# Sequence variants of a minibinder for a nucleotidyl transferase domain protein

The target was the polymerase nucleotidyl transferase domain-containing protein from Candidatus Bipolaricaulis anaerobius.

Target sequence: MDRGTVEAVRQYKDELRRLGIEPERVILYGSRAKGIVAEDKDIDLVVIASGFSRLNLRERLELLGMAAARIREPVQALGYTAEEYAALGEGTFVGDEVKPVGIEL

Starting binder sequence: MKKVELTLESEEEISDAFAKEIVSQVLKLIKYALRRAGVSEDEFPKVKGIVIDGKTISLILEAPDKSVDIPNKTMEEFKKEFNKSPN

Structure prediction before any mutation:
């Protein structure tokens, strides 16, 4: 995993904190987690934070998008509470596409 | 091939950054559902356009006839969660 991805995630965590969300866990998935050359160059993240319990999906996506825009990195993020993430198993996007390949950052 | 238009209403104005996250998540969910249904990746819908008009975003796809139902069903499920009150 390259240094650019690690630094982008560090900056993203800082922006989430400035927006009022403490990122308790950040999980990299997708092409960068698999080491696959991808044309889209996206940094695919799952952010786990208790602060999301007060936000619906619209509010989460709005906040996550704002953080990505502030650091000017191609971060595409999903947000869950720890309880929500734990409940997502086989037959869900998270259970099948994130958990098997996810790298904690 | 068939045009599929997926439209979402927000309670707030949709910025470019917000739109990118919406489209990214919806497309990931659609592709995941298609993979589970056994659809070959070369028959996945192609994005033809994204239209943002205030509080409305439309994702315009072109898909083979046999795979038009999944994008519609995925968007309907996404909509249910998108505007749900946080409690």
């Amino acid at each position: 995993m390259d240094r650019g991805t690690v630094e982008a995630v560090r900056q993203y965590k800082d922006e989430l904190r400035r927006l009022g969300i403490e990122p308790e866990r950040v999980i990299l998935y997708g092409s960068r987690a698999k080491g696959i050359v991808a044309e889209d160059k996206d940094i695919d993240l799952v952010v786990i934070a208790s602060g999301f319990s007060r936000l619906n999906l619209r509010e989460r996506l709005e906040l996550l998008g704002m953080a990505a825009a502030r650091i000017r990195e191609p971060v595409q993020a999903l947000g869950y509470t720890a309880e929500e993430y734990a409940a997502l198993g086989e037959g869900t996007f998270v259970g099948d596409e994130v958990k098997p390949v996810g790298i904690e950052l | 091939m068939k045009k599929v238009e997926l439209t979402l209403e927000s309670e707030e104005e949709i910025s470019d950054a917000f739109a990118k996250e919406i489209v990214s998540q919806v497309l990931k969910l659609i592709k995941y559902a298609l993979r589970r249904a056994g659809v070959s990746e070369d028959e996945f819908p192609k994005v033809k356009g994204i239209v943002i008009d205030g509080k409305t975003i439309s994702l315009i796809l072109e898909a083979p006839d046999k795979s038009v139902d999944i994008p519609n069903k995925t968007m309907e499920e996404f909509k249910k969660e998108f505007n749900k009150s946080p409690n």

All structures, contacts and binding effects described here were computed from structural models; none was measured.

## 1. S24E/Y32R/N83G

Put simply, S24E/Y32R/N83G was predicted to make the binder hold the target far less tightly than the parent sequence, here the starting design. The parent was kept.

Two of the replacements fell in the binder's helix 1. S24 had hydrogen-bonded to and packed against target Q76. Y32 had packed across target G91, T92, F93, D96 and E97, with side-chain hydrogen bonds to D96 and to the backbone of T92. N83, in helix 2, had made only light contact with target N56 and R58. The mutant could not be placed reliably on the target, so its new contacts cannot be read. Arginine has no aromatic ring to replace the one lost at Y32, which may have contributed, but the three replacements were not separated.

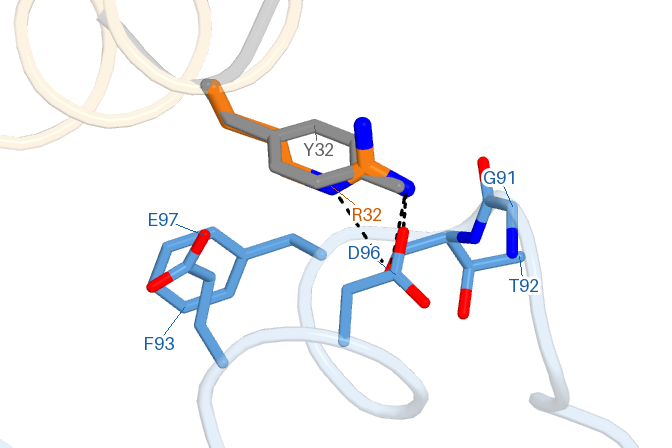
Close-up of Y32R with target residues G91, T92, F93, D96 and E97; the old side chain is gray, the new one orange and the target's residues blue. Here and below, any dashes link polar atoms that lie close in one sampled model; the text goes by what most predictions agree on, which may be fewer bonds.

## 2. S85P

S85P was predicted to be beneficial for binding relative to the parent sequence. It was carried forward into the next parent.

S85 sat in the loop after the binder's helix 2 and had no lasting contact with the target. P85 added only a light touch on target N56. The neighboring binder residue N83 gained a hydrogen bond from its own backbone to the same N56. Proline restricts the backbone, so one plausible reading is that it helped hold this loop in a shape suited to binding. The direct contact of the new side chain seems too small to explain the gain.

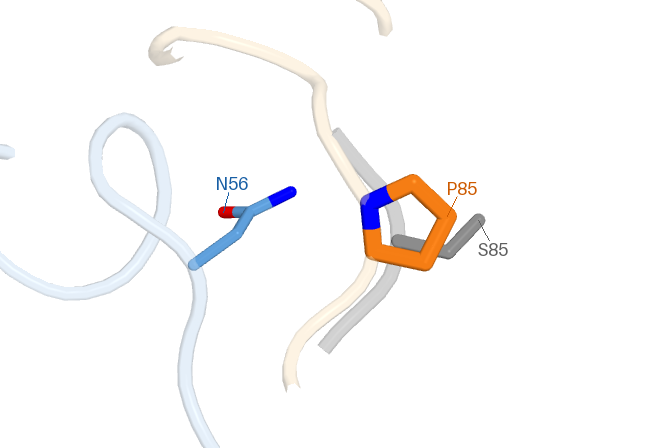
Close-up of S85P with target residue N56.

## 3. K20H/E21D/R36I

With K20H/E21D/R36I, predicted binding stayed about where it was. The parent sequence, carrying S85P, was retained.

All three positions lay in the binder's helix 1. K20 had lightly touched target Q76, and H20 kept no lasting contact. E21 had packed on target L61 and G65; the shorter D21 only brushed G65 and Q76. R36 had hydrogen-bonded through its side chain to the backbone of target G91, while I36 made just a slight contact with D96. Elsewhere, binder E11 lost its packing and salt bridge with target R58, and S24 lost its packing on Q76. Binder E81 gained packing on target L57. On balance contacts were lost, so they do not explain the level result.

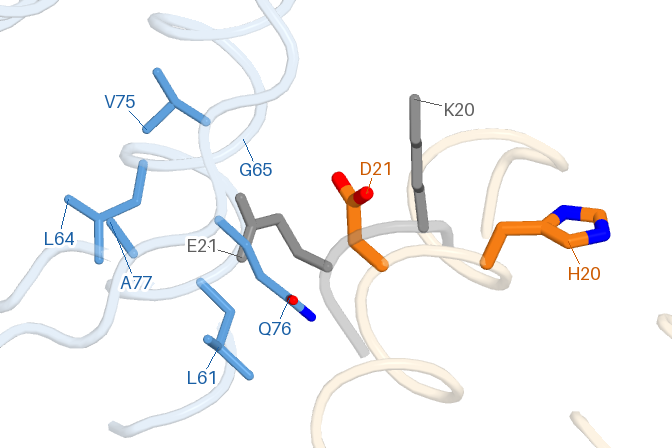
Close-up of E21D and K20H with target residues L61, L64, G65, V75, Q76 and A77.

## 4. S10N/E12N/E21Q

Predicted affinity after S10N/E12N/E21Q stood above that of the parent sequence. All three replacements were carried forward alongside S85P.

The largest local change was at position 21 in helix 1. E21 had packed on target L61 and G65. Q21 packed on L61, L64 and G65, and its side chain also hydrogen-bonded to Q76 and to the backbone of V75 and A77. A neutral amide may suit this mixed surface better than a carboxylate, since it can form hydrogen bonds without placing a charge beside leucines.

The two loop replacements changed less. N10 touched target R58 lightly, as S10 had, and N12 lost the slight contact that E12 had made with R58. There were costs too: binder E11 lost its packing and salt bridge with R58, and S24 lost its hydrogen bond to Q76. The gain belongs to the group, because no replacement was tested alone.

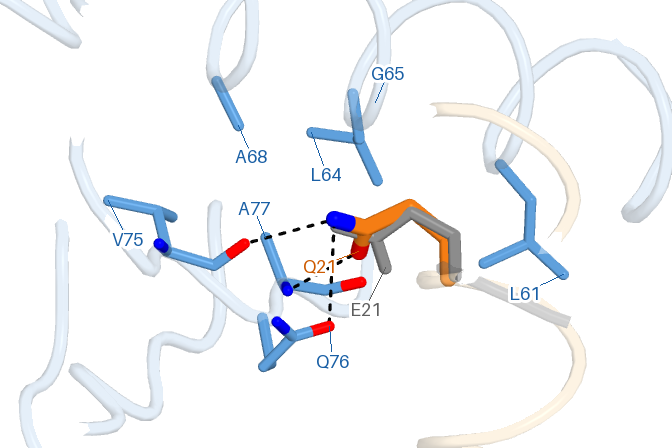
Close-up of E21Q with target residues L61, L64, G65, A68, V75, Q76 and A77.

## 5. F82L

Put simply, F82L was predicted to loosen the binder's hold on the target. The parent sequence kept F82.

F82, in the binder's helix 2, packed on target L57, R58 and L61. L82 still packed on L57 and R58 but no longer on L61. Nearby, binder N83 gained a hydrogen bond to R58, which evidently did not make up the difference. The likely reason is size: leucine is greasy but smaller than phenylalanine and lacks its flat aromatic ring, so it covers less of this patch.

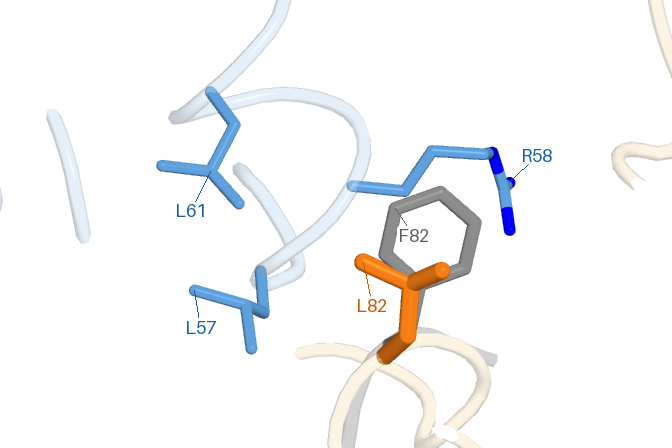
Close-up of F82L with target residues L57, R58 and L61.

## 6. E11D

E11D was predicted to be neutral for binding relative to the parent sequence, which was left unchanged.

E11, in the loop before helix 1, only grazed target R58 in this parent. D11 kept the negative charge and formed a salt bridge with R58. The same target residue also received a hydrogen bond from the backbone of binder F82 and another from N83. These additions would seem favorable, yet no gain was predicted. Perhaps polar contacts here are largely offset by the loss of contact with water, though the model does not show this directly.

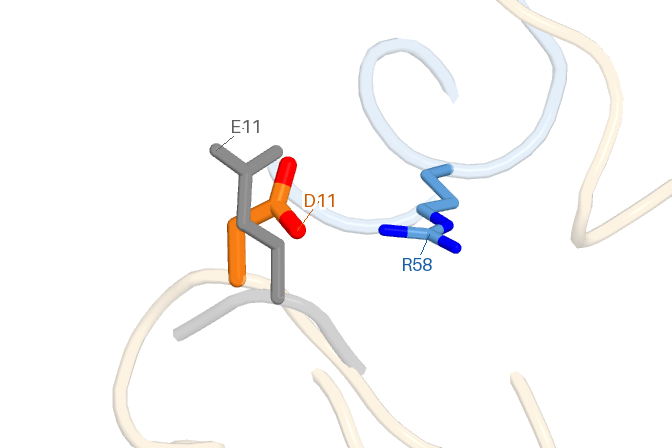
Close-up of E11D with target residue R58.

## 7. P86S

With P86S, predicted binding again stayed about level. P86 remained in the parent sequence.

P86 lay in the loop near the binder's C-terminal end and packed on target R54 and L55. S86 gave up that packing and hydrogen-bonded to target E59 instead. Binder Q25, in helix 1, also gained packing on target L61. The likely interpretation is an even trade, with a small polar side chain exchanging nonpolar contact for a hydrogen bond.

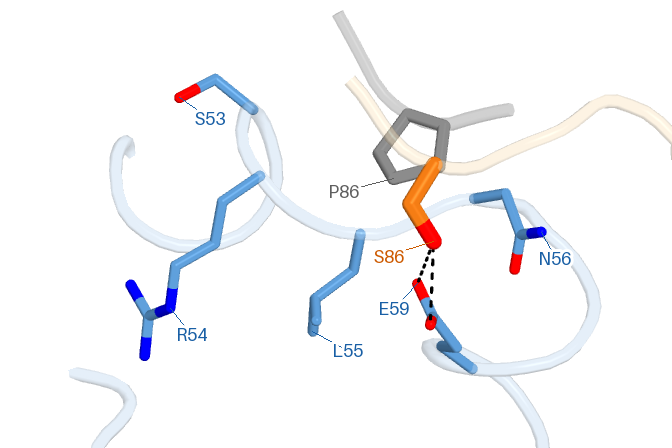
Close-up of P86S with target residues S53, R54, L55, N56 and E59.

## 8. Q25M/E81F/F82K

Predicted affinity after Q25M/E81F/F82K stood far below that of the parent sequence. None of the three was carried forward.

In helix 1, Q25 had packed on target L78; M25 packed on both L61 and L78. In helix 2, E81 had only touched L57, whereas F81 packed on L78 and F93. Next to it, K82 kept none of the contacts F82 had made with L57, R58 and L61.

There were gains elsewhere: N10 packed on R58, I22 on L61 and K28 on D44. Against them, Y32 lost its packing on G91, F78 its packing on L61, and K84 the backbone hydrogen bond it had made to N56. A plausible culprit is F82K, which replaced an aromatic ring with a positive charge close to the positively charged R58. Still, the mutant does not isolate it.

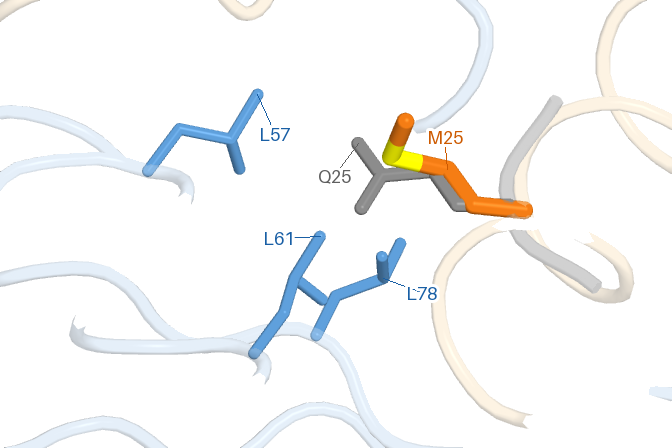
Close-up of Q25M with target residues L57, L61 and L78.

## 9. R35L/E81Q/F82V

Put simply, R35L/E81Q/F82V was predicted to make the binder hold on far less tightly. The parent sequence stayed in place.

R35, in helix 1, had formed a salt bridge with target E97, and L35 made no lasting contact. At position 81, glutamine touched L57 as lightly as glutamate had. V82 packed on L57 and R58 and formed a backbone-to-backbone hydrogen bond with R58, but lost F82's packing on L61. N10 gained packing on R58 and N83 a hydrogen bond to it, while K84 lost its backbone hydrogen bond to N56. The smaller side chain at position 82 and the missing charge at 35 are both possible contributors, and this mutant cannot divide the loss between them.

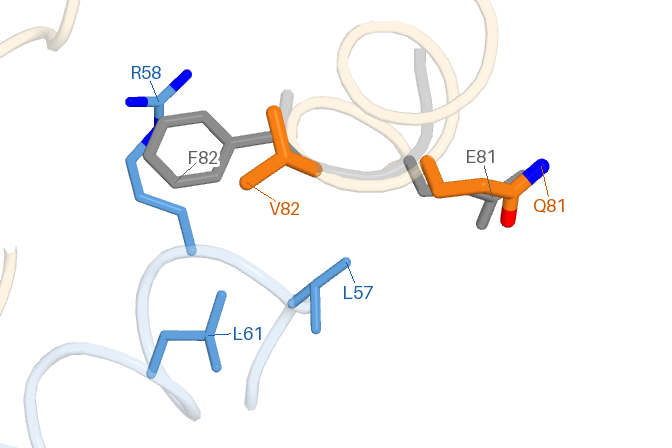
Close-up of F82V and E81Q with target residues L57, R58 and L61.

## 10. R35K

R35K was predicted to be neutral for binding relative to the parent sequence, which kept R35.

R35 and K35 each formed a salt bridge with target E97, and no other contact changed notably. The simplest inference is that lysine preserved the positive charge facing this acidic residue, leaving the interface essentially as it had been.

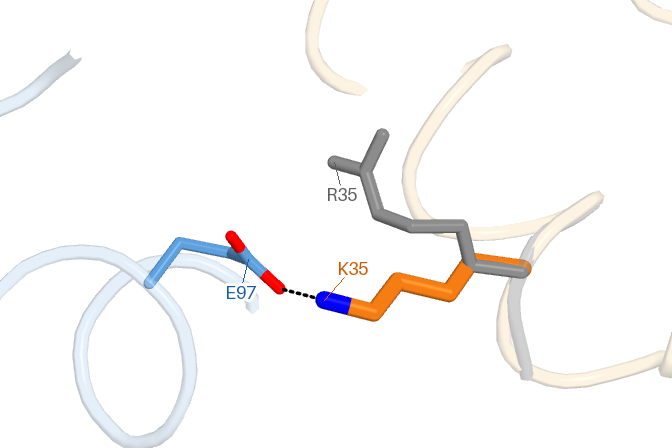
Close-up of R35K with target residue E97.

## 11. K28I/R35Q/P86V

With K28I/R35Q/P86V, predicted binding went down. The parent sequence was not altered.

K28, in helix 1, had packed on target Y29 and F93 and formed a salt bridge with D44. I28 kept only the packing on F93. Q35 merely touched E97 where R35 had made a salt bridge. In the C-terminal loop, V86 packed on R54 and N56, whereas P86 had packed on R54 and L55. Binder L29 also lost its packing on F93. K20 gained a salt bridge with target D42, and S24 a hydrogen bond to Q76. Loss of the positive charge opposite D44 may have mattered, but the three replacements came together.

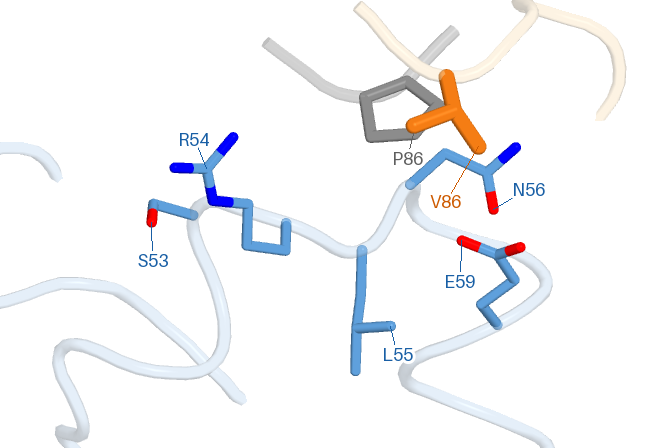
Close-up of P86V with target residues S53, R54, L55, N56 and E59.

## 12. R35Y/E81S/N83D

Predicted affinity after R35Y/E81S/N83D stood below that of the parent sequence, so none of these replacements was kept.

Y35 had no lasting contact, and the salt bridge between R35 and target E97 was gone. S81 touched L57 lightly, much as E81 had. D83 formed a new salt bridge with target R58, where N83 had only touched N56. That opposite-charge pairing was evidently not enough to offset whatever was lost. The contacts do not show which replacement was responsible.

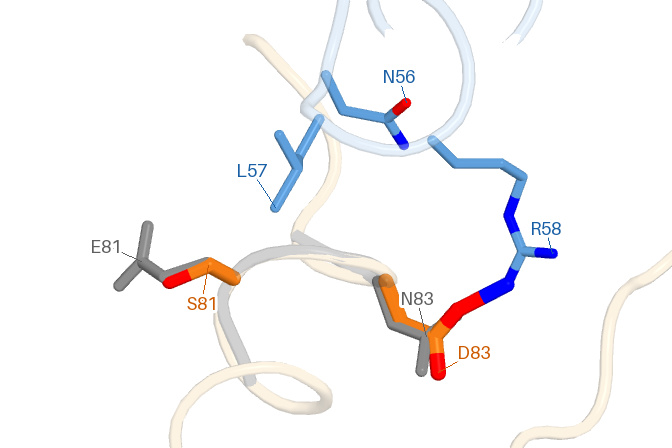
Close-up of N83D and E81S with target residues N56, L57 and R58.

## 13. K28F/L29K/R35S

Put simply, K28F/L29K/R35S was predicted to weaken the binder's grip severely. The parent sequence was retained.

F28 packed on target F93 but lost K28's packing on Y29 and its salt bridge with D44. L29 had packed on F93, and K29 kept no lasting contact. S35 likewise lost the salt bridge with E97. The damage extended along helix 1: Q21 lost its packing on L64, S24 on Q76 and Q25 on L78. One likely factor is that charge and nonpolar surface were exchanged at positions 28 and 29, so neither side chain matched its surroundings. The separate contributions remain unknown.

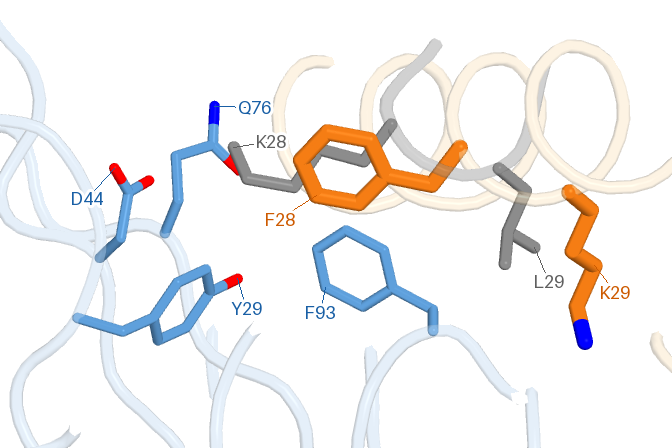
Close-up of K28F and L29K with target residues Y29, D44, Q76 and F93.

## 14. E11Y/Q21L/P86Y

E11Y/Q21L/P86Y was predicted to be detrimental to binding relative to the parent sequence, which kept all three original residues.

Y11 packed on target R58, more than E11 had managed. L21 packed on L61, L64, Q76 and A77, but lost the packing on G65 and every hydrogen bond that Q21 had made to Q76 and to the backbone of V75 and A77. Y86 packed on R54 without P86's contact with L55. Leucine cannot form side-chain hydrogen bonds, which offers a reasonable partial explanation. The result nevertheless belongs to the group.

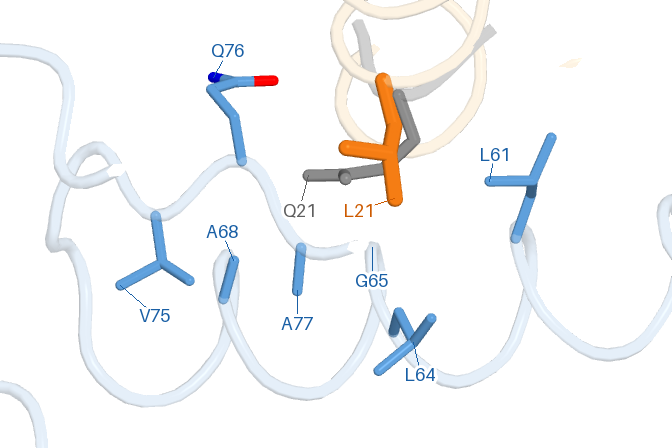
Close-up of Q21L with target residues L61, L64, G65, A68, V75, Q76 and A77.

## 15. R35G

With R35G, predicted binding stayed put. The parent sequence again kept R35.

Glycine has no side chain to reach the target, so the salt bridge between R35 and target E97 disappeared without replacement. That this cost nothing noticeable suggests the charge pair contributed little to predicted affinity, perhaps because both charges are also well satisfied by water.

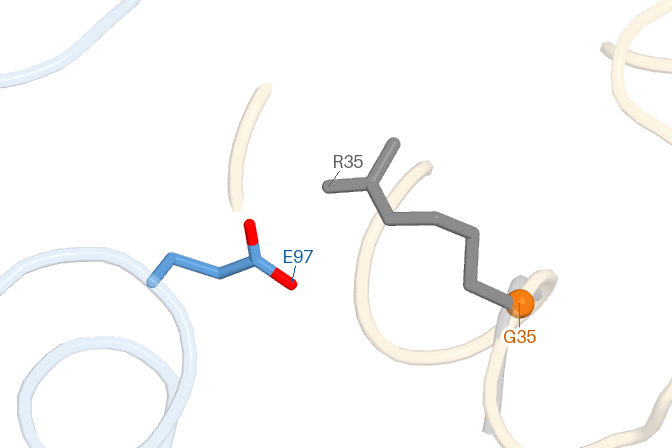
Close-up of R35G with target residue E97.

## 16. F82V

Predicted affinity after F82V stood below that of the parent sequence, and F82 was retained.

V82 kept the packing on target L57 and R58 and added a backbone-to-backbone hydrogen bond with R58, but lost the packing on L61. Q25 gained packing on L61, and K28 on D44. The drop is most simply attributed to valine's smaller, nonaromatic side chain. It also shows that this replacement was predicted to be harmful without changes at positions 35 and 81.

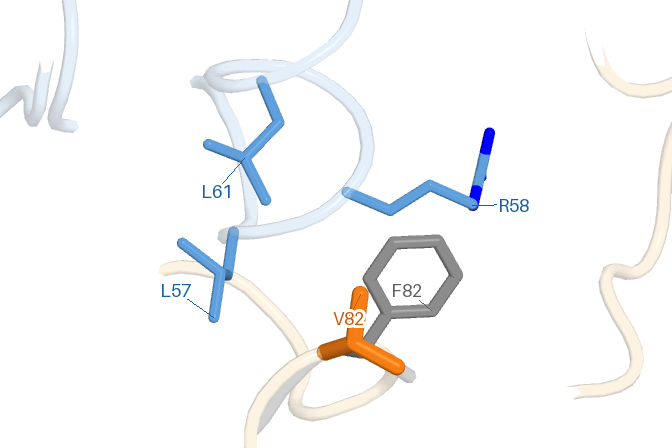
Close-up of F82V with target residues L57, R58 and L61.

## 17. S24G

S24G was predicted to be neutral for binding relative to the parent sequence, which remained as it was.

S24 had packed on target Q76, and G24 only touched it. Binder K20, one helical turn earlier, gained a hydrogen bond from its backbone to Q76. That new contact may have compensated for the lost packing, or the serine may have contributed little.

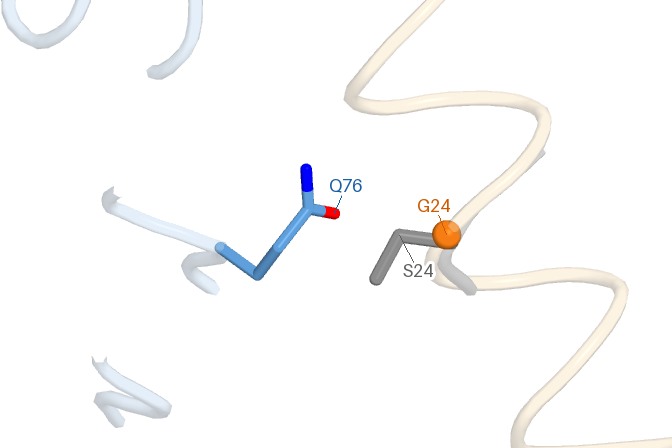
Close-up of S24G with target residue Q76.

## Final design and what the target favors

The best design overall was the parent sequence carrying S85P and S10N/E12N/E21Q. It was predicted to bind far better than the starting design.

Final binder sequence: MKKVELTLENENEISDAFAKQIVSQVLKLIKYALRRAGVSEDEFPKVKGIVIDGKTISLILEAPDKSVDIPNKTMEEFKKEFNKPPN

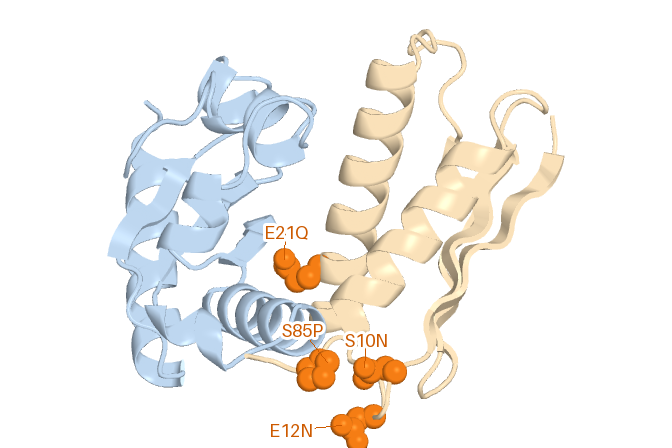
The whole final complex, with the target pale blue, the binder pale orange and the side chains that differ from the start shown as orange spheres.

The predictions favor a binder that lays a mostly nonpolar face, with well-placed polar groups, against this target. The clearest requirement is at position 82, where a large aromatic side chain covers target L57, R58 and L61. Leucine and valine each lowered predicted binding on their own, and lysine appeared in a much weaker group. F78 packs beside it on L57 and L61, but was never varied.

Position 21 appears to favor a neutral side chain that can both pack on L61, L64 and G65 and hydrogen-bond to the strand residues V75, Q76 and A77. Glutamine arrived with a gain and leucine with a loss, though each came with other replacements.

Further along helix 1, the models place a positive charge at 28 near D44, a nonpolar side chain at 29 against F93, and an aromatic, hydrogen-bonding one at 32 over G91 to E97. Replacements there coincided with losses, but only in groups, so these remain sensible cautions rather than settled rules. Proline at 85 is better supported, since it helped alone.

Other positions look more tolerant. R35 could become lysine or glycine with little predicted effect, so its salt bridge with E97 seems dispensable, although bulkier or polar replacements appeared in weaker groups. S24G, E11D and P86S were also neutral. The main things to avoid are shrinking or charging position 82, and assuming that an added salt bridge or hydrogen bond, such as those formed with R58, will by itself improve binding.